The target was a HEPN domain-containing protein from the DPANN group of archaea. The site of interest combined helices, strands and loops, with hydrophobic side chains lying among polar and charged ones.

Target sequence: MNKEASNNWELLPATEKNNYIEFHELAYKEDLRHSEKNIIDFPRWSIISGYYAMHDITKLFLAEKFNIKVSSPDIHSKTLDILEQAIIDKKLKEKLLGLLREAKTTYYNVERLKERALPILLRREKQERGKSQYYTQDFNIKTNINAQKSSYFLDEIVKPYILLIWGLLK

The starting design was a helical minibinder of 63 residues: MTKEEKKTIKRLQKAVDKLPKTKEKQDELAARLFEVMRNATTQEYLKKAFKALAKLSKKAKAQ

Modelled complex:
């Protein structure tokens, strides 16, 4: 492994830079739009898309202002570490990191609720009488992911984060 | 790294080590480091500039 593999980031090669920037600019806008459209009907997908939008604009920021990219593995934790080192304004840094950590927690909860619910759903396939008609209702109650949660996430976490990063991009 | 890049990074590293006393001067130093990073064409130059920025951030936090 070279030294670049031991760092959290690497130089964004000049030959890749324009395509990398264009891709992430389009991606964060598309992710944000997808999150907005799915608040009511697909709140889990709205949360996932919103989290991805936050990371896509962060990658754009790192490429534009620092001429760096972050590569697998552990992209999300590497991104947090880079922001902690790179943002000088203490108040802005704490706000950005706080929003991103809260978003990661919300995203993880969406994934864990899915993982916990699947074994329950498989067990209930064996219980045939009457219980199958309540099956979807039980799943929704236990996951507790609804339009109120996705709306809060988008309005209070995703959009504020994007606005702050956008201000740094200008 | 070119000779000019070596001169620039040494100057900026020394400025970080002295730590400017005002937030305004610290912000000016950070802005200079951002410019270096944005224009860097080699990994070595970029890495040294980022390390200087991270050191400035750490020192400014302790203030």
């Amino acid at each position: 492994m070279n030294k670049e593999a031991s760092n959290n980031w690497e130089l964004l090669p000049a030959t890749e830079k324009n395509n990398y920037i264009e891709f992430h600019e389009l991606a964060y806008k598309e992710d944000l739009r997808h999150s907005e459209k799915n608040i009511i009907d697909f709140p889990r997908w709205s949360i996932i898309s919103g989290y991805y939008a936050m990371h896509d604009i962060t990658k754009l920021f790192l490429a534009e202002k620092f001429n760096i990219k972050v590569s697998s593995p552990d992209i999300h934790s590497k991104t947090l570490d880079i922001l902690e080192q790179a943002i000088i304004d203490k108040k802005l840094k704490e706000k950005l990191l706080g929003l991103l950590r809260e978003a990661k927690t919300t995203y993880y909860n969406v994934e864990r609720l899915k993982e916990r619910a699947l074994p329950i759903l498989l067990r209930r396939e064996k219980q045939e009488r009457g219980k199958s008609q309540y099956y979807t209702q039980d799943f929704n109650i236990k996951t507790n992911i609804n339009a109120q949660k996705s709306s809060y996430f988008l309005d209070e976490i995703v959009k504020p984060y994007i606005l702050l990063i956008w201000g740094l991009l200008k | 790294m070119t000779k000019e890049e070596k001169k620039t990074i040494k100057r900026l590293q020394k400025a970080v080590d002295k730590l400017p006393k005002t937030k305004e001067k610290q912000d000016e130093l950070a802005a200079r480091l951002f410019e270096v990073m944005r224009n860097a064409t080699t990994q070595e130059y970029l890495k040294k500039a980022f390390k200087a920025l991270a050191k400035l951030s750490k020192k400014a936090k302790a203030q």

Every structure and outcome described here came from computational prediction, and none was measured. The starting design could not be placed reliably on the target. Each candidate carried a single mutation and was compared with its parent, the best design up to that point.

## Candidate 1: Lys47Arg

Changing lysine 47 to arginine, in the binder's third helix, gave a design superior by the score. A defined complex emerged, with Arg47 lying against target Asn7 and Trp9 and hydrogen bonding to Asn7 and the Trp9 backbone. Arginine's flat guanidinium group offers more hydrogen bond donors than lysine's amine, which probably helped. This candidate became the parent.

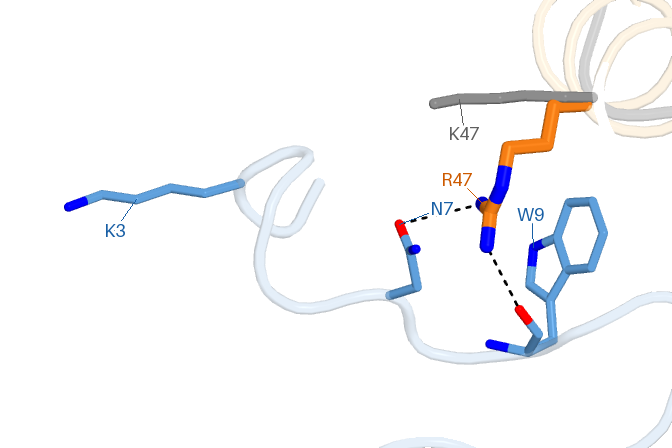
Lysine 47 (gray) to arginine (orange), with target Lys3, Asn7 and Trp9 in blue. Dashes in these pictures mark polar contacts in a single prediction; the discussion ignores those that don't recur across predictions.

## Candidate 2: Phe50Ile

Mutating phenylalanine 50 to isoleucine, also in helix 3, made the modelled interaction much weaker. The ring had rested against target Trp9, Ile82 and Gln85, and without it the binder had no reliable placement. A shorter, branched side chain presumably could not span that surface.

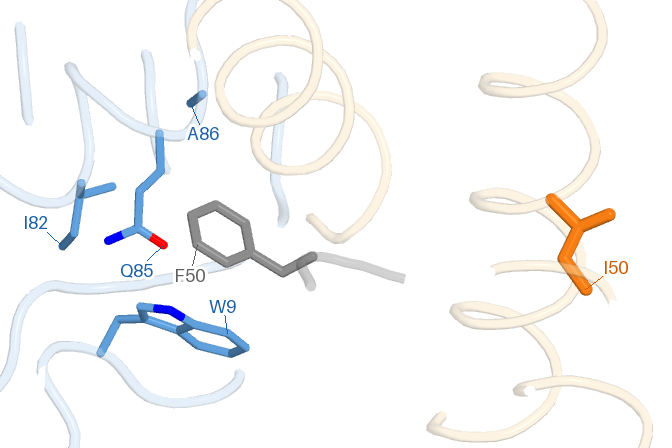
Phenylalanine 50 to isoleucine, overlaid on the parent's pose near target Trp9, Ile82, Gln85 and Ala86.

## Candidate 3: Phe50Met

The mutation of phenylalanine 50 to methionine was far inferior by the score. The packing against target Trp9, Ile82 and Gln85 gave way to an uncertain complex. Methionine is long and hydrophobic but flexible, so the ring's rigid, flat shape may have mattered.

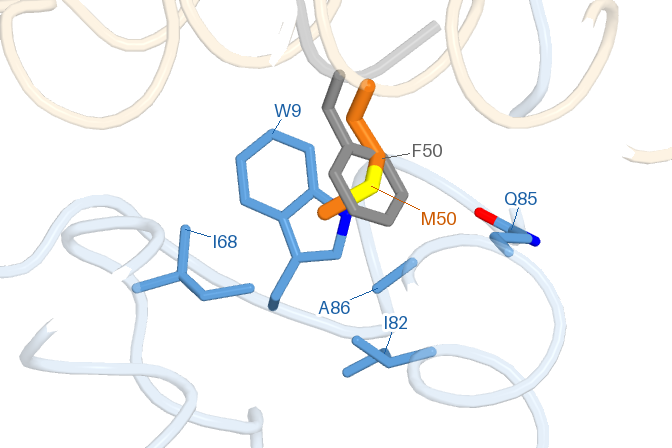
Phenylalanine 50 to methionine, among target Trp9, Ile68, Ile82, Gln85 and Ala86.

## Candidate 4: Ala54Tyr

Changing alanine 54 to tyrosine, a turn further along helix 3, greatly weakened the modelled interaction. The alanine methyl had touched target Gln85, whereas the mutant found no dependable position. There was probably too little room for a ring.

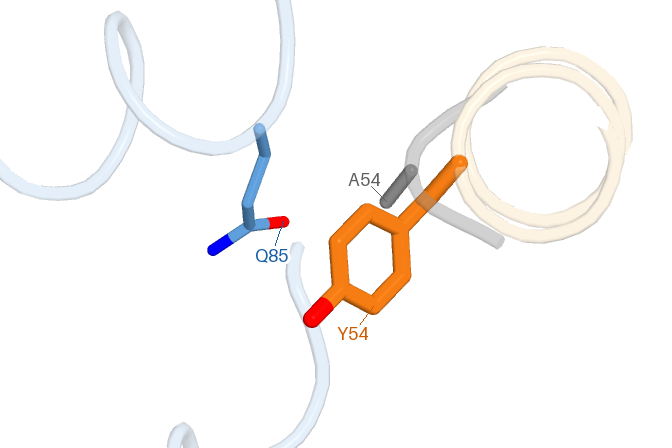
Alanine 54 to tyrosine, beside target Gln85.

## Candidate 5: Leu53Arg

The helix 3 mutation of leucine 53 to arginine proved markedly inferior by the score. Leucine had nestled against target Phe66, Ala86 and Ile88, and with arginine the docking became uncertain. The likely cost was burying a charge among nonpolar groups.

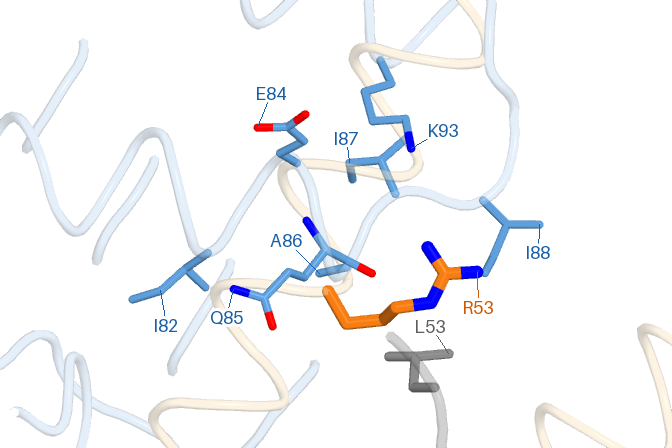
Leucine 53 to arginine, superimposed on the parent's pose near target Gln85, Ala86, Ile87 and Ile88.

## Candidate 6: Arg47Pro

With the change of arginine 47 to proline, the modelled interaction became far weaker. No convincing complex remained. Proline could not donate the hydrogen bonds that arginine had made to target Asn7 and Trp9, and it may also have distorted helix 3.

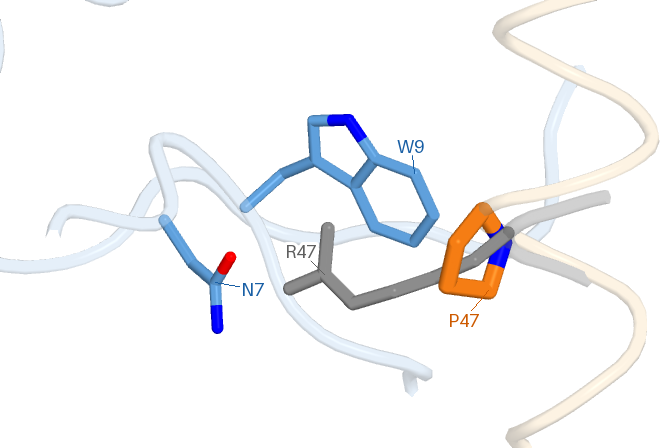
Arginine 47 to proline, overlaid on the parent's pose beside target Asn7 and Trp9.

## Candidate 7: Ala54Asn

Mutating alanine 54 to asparagine was inferior by the score, though less severely than tyrosine had been. The arrangement that set alanine against target Gln85 again became uncertain. Even modest added bulk may have been unwelcome, and asparagine also favors helices less than alanine does.

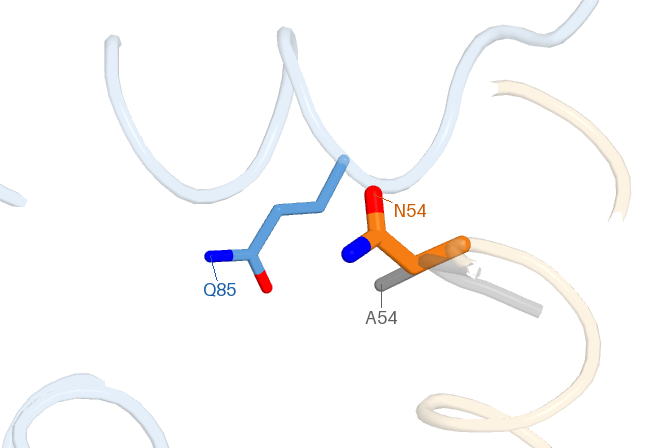
Alanine 54 to asparagine, next to target Gln85.

## Candidate 8: Phe50His

Changing phenylalanine 50 to histidine sharply weakened the modelled interaction. Histidine kept a flat ring where phenylalanine had met target Trp9, Ile82 and Gln85, yet the binder could not be positioned with confidence. Taken with isoleucine and methionine, this smaller, more polar ring suggested a need for size, flatness and hydrophobicity together.

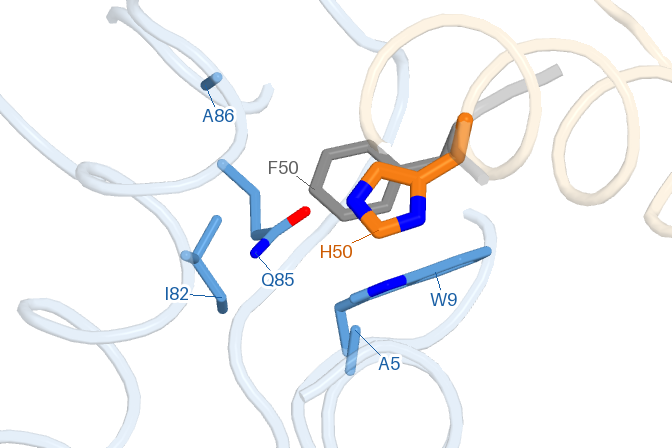
Phenylalanine 50 to histidine, with target Ala5, Trp9, Ile82, Gln85 and Ala86.

## Candidate 9: Ala54Trp

The mutation of alanine 54 to tryptophan was much inferior by the score. A bulky indole replaced the methyl that had faced target Gln85, and no settled complex was predicted. All three substitutions here were consistent with a tight space. Candidate 1 remained the parent.

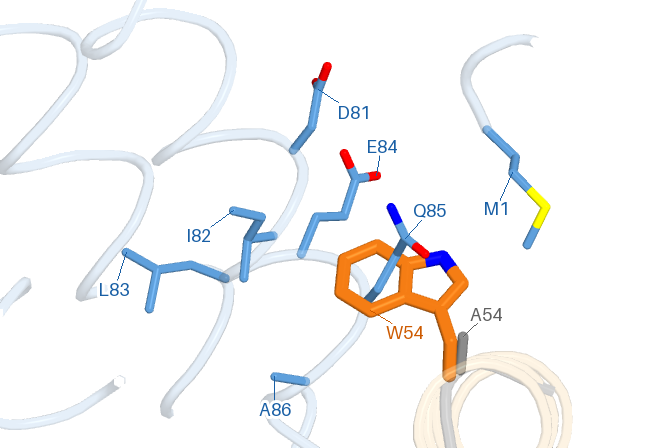
Alanine 54 to tryptophan, superimposed on the parent's pose near target Met1 and Asp81 through Ala86.

## Candidate 10: Phe34Arg

Changing phenylalanine 34 to arginine, in helix 2, made the modelled interaction much stronger. Both side chains lay against target Phe66, so the contact differences arose elsewhere. Binder Phe50 gained packing with target Ala86, binder Ser57 met target Gln85, and binder Lys61 formed a salt bridge to target Glu84. Meanwhile, binder Arg47 lost its contacts with target Asn7 and its hydrogen bond to the Trp9 backbone.

Arginine can cover an aromatic ring while leaving its charge exposed to water, which may have let the binder seat more favorably. This candidate became the parent, carrying both arginine mutations forward.

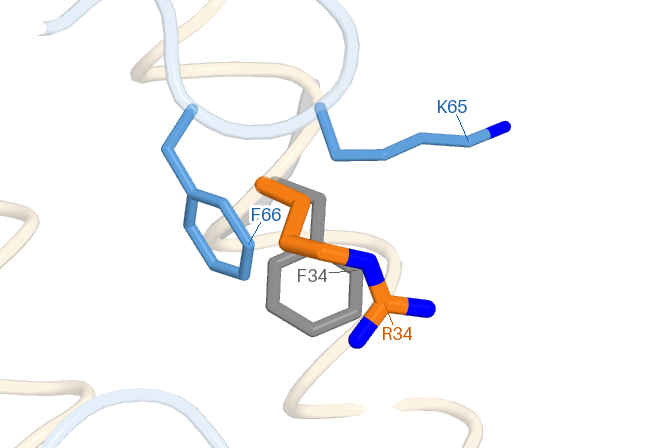
Phenylalanine 34 to arginine, beside target Lys65 and Phe66.

## Candidate 11: Leu53Met

Mutating leucine 53 to methionine left the score essentially unchanged. Methionine kept leucine's contacts with target Phe66 and Ala86, and binder Gln43 gained one with target Glu10. Set beside the arginine result, this suggested that nonpolar character mattered more here than exact shape. The parent retained leucine.

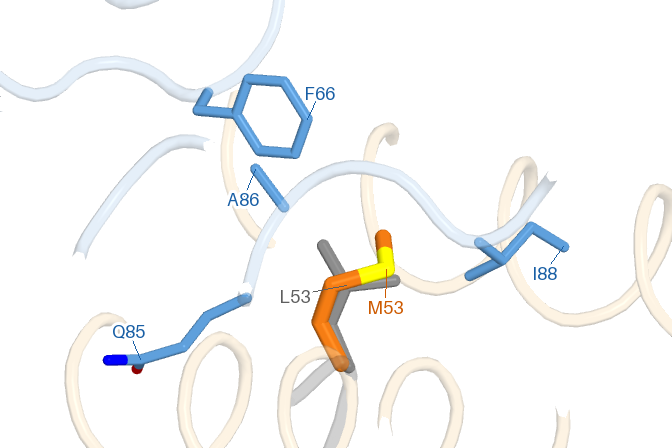
Leucine 53 to methionine, among target Phe66, Gln85, Ala86 and Ile88.

## Candidate 12: Arg38Ala

The helix 2 mutation of arginine 38 to alanine was far inferior by the score. Arginine had leaned against target Lys65, whereas alanine made no consistent contact. The binder shifted, separating its Leu53 from target Ala86 and its Ser57 from target Gln85. The long side chain apparently braced the complex, despite lying beside another positive residue.

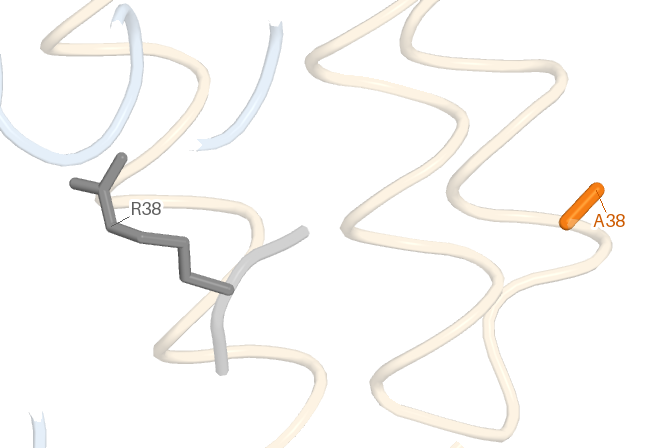
Arginine 38 to alanine, with the parent overlaid on the new pose and no target residue near enough to show.

## Candidate 13: Arg34Tyr

Changing arginine 34 to tyrosine weakened the modelled interaction. Tyrosine still touched target Phe66 and added a hydrogen bond to the target's Ala86 backbone, but binder Phe50 lost its packing against Ala86. The new bond may have come at the expense of the neighboring fit, and arginine was kept.

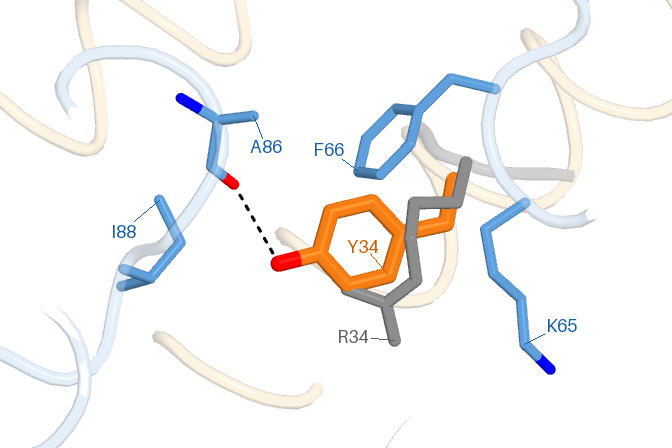
Arginine 34 to tyrosine, with target Lys65, Phe66, Ala86 and Ile88.

## Candidate 14: Ala60Ile

The mutation of alanine 60 to isoleucine, near the end of helix 3, was superior by the score. Alanine had only grazed target Ile88, while isoleucine packed against it, probably filling a gap with hydrophobic surface. Binder Arg47 regained contact with target Asn7, although binder Ser57 parted from target Gln85. This candidate became the parent.

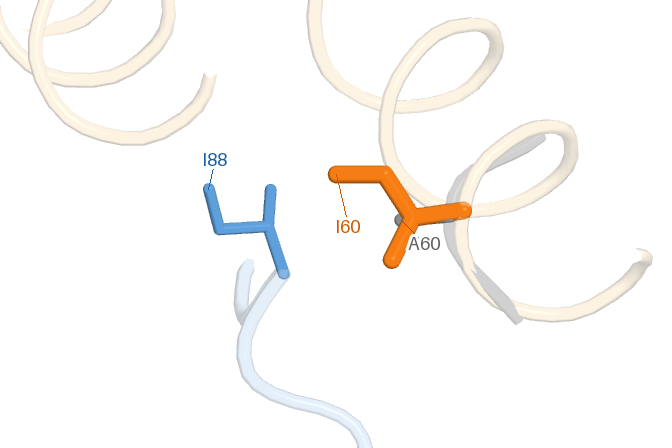
Alanine 60 to isoleucine, beside target Ile88.

## Candidate 15: Gln43Trp

Mutating glutamine 43 to tryptophan, early in helix 3, left the modelled interaction much weaker. A hydrogen bond to the backbone of target Leu11 was exchanged for packing against target Glu4 and Trp9. Binder Arg47 lost target Asn7, while binder Ser57 recovered target Gln85. The added packing seemingly could not make up for a well-placed polar contact.

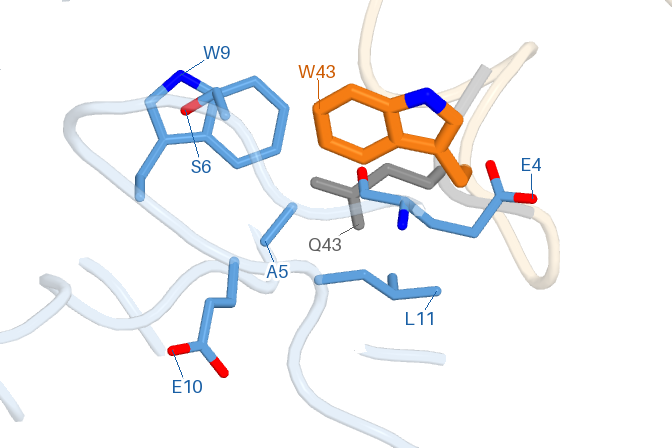
Glutamine 43 to tryptophan, near target Glu4, Trp9, Glu10 and Leu11.

## Candidate 16: Leu46Phe

In helix 3, changing leucine 46 to phenylalanine was inferior by the score. The ring kept leucine's contacts with target Trp9, Leu11 and Ile68 and also reached Glu10 and Asn67. Binder Met37 and Phe50 gained packing with target Ile68, as did binder Gln43 with target Leu11. However, the backbone of binder Ala40 lost its hydrogen bond to target Asn67, and binder Arg47 left target Asn7. Those losses may have outweighed the broader packing.

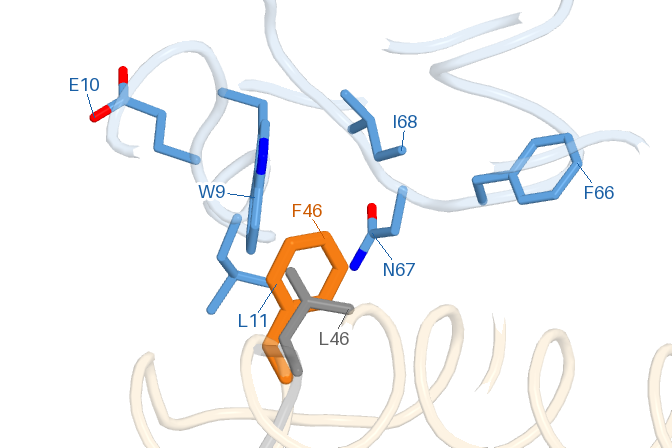
Leucine 46 to phenylalanine, among target Trp9, Glu10, Leu11, Phe66, Asn67 and Ile68.

## Candidate 17: Lys23Asn

Changing lysine 23 to asparagine, in helix 2, greatly weakened the modelled interaction. Lysine had formed a salt bridge with target Asp89, and with the short, neutral asparagine the binder's placement became unreliable. The charge pair probably anchored this end of the interface.

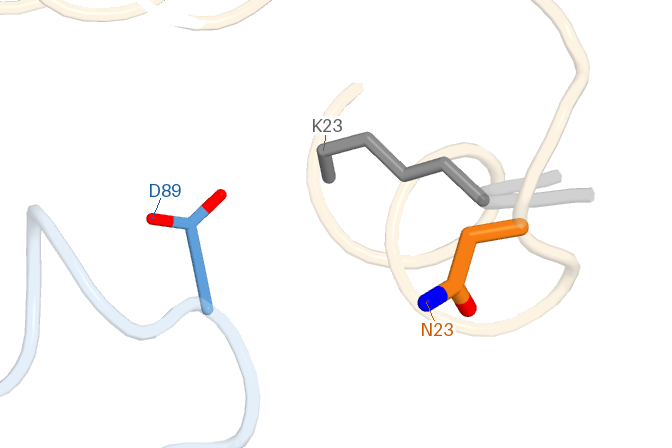
Lysine 23 to asparagine, with target Asp89.

## The resulting design

Candidate 14 was the best overall and far superior to the starting design by the score. It combined lysine 47 to arginine, phenylalanine 34 to arginine and alanine 60 to isoleucine.

Its sequence: MTKEEKKTIKRLQKAVDKLPKTKEKQDELAARLREVMRNATTQEYLRKAFKALAKLSKKIKAQ

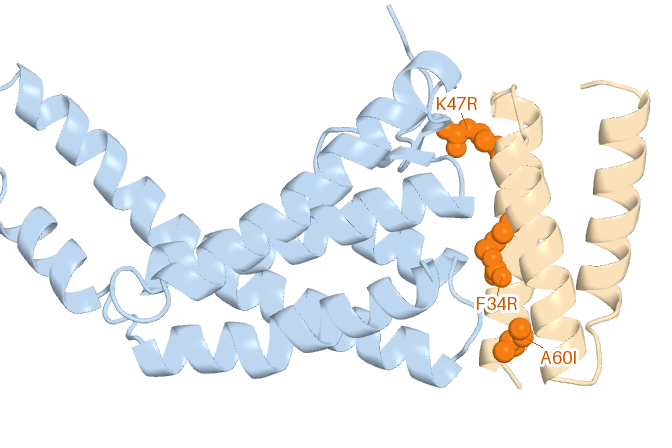
The whole complex, with the target pale blue, the binder pale orange and the side chains that differ from the start as orange spheres.

The predictions favored a hydrophobic face on binder helix 3, with side chains sized to their surroundings. Leu46 suited target Trp9, Leu11 and Ile68, and the Phe50 ring suited target Trp9, Gln85 and Ala86. Binder position 53 accepted leucine or methionine against target Phe66 and Ala86. Position 54 did best as a small alanine beside target Gln85, whereas position 60 benefited from an isoleucine that reached target Ile88.

Around this core, the models preferred long polar or charged side chains on the binder: Lys23 by target Asp89, Arg34 on target Phe66, Arg38 against target Lys65, Gln43 at the backbone of target Leu11, and Arg47 by target Asn7 and Trp9. Binder Ser57 added hydrogen bonds and binder Lys61 paired with target Glu84, though neither was tested by mutation.

The predictions disfavored extra bulk at binder positions 43, 46 and 54, phenylalanine or tyrosine at 34, arginine at 53, proline at 47, shortened side chains at 23 and 38, and every replacement tried for Phe50. They rewarded a close hydrophobic fit with its polar anchors in place more than sheer extent of contact.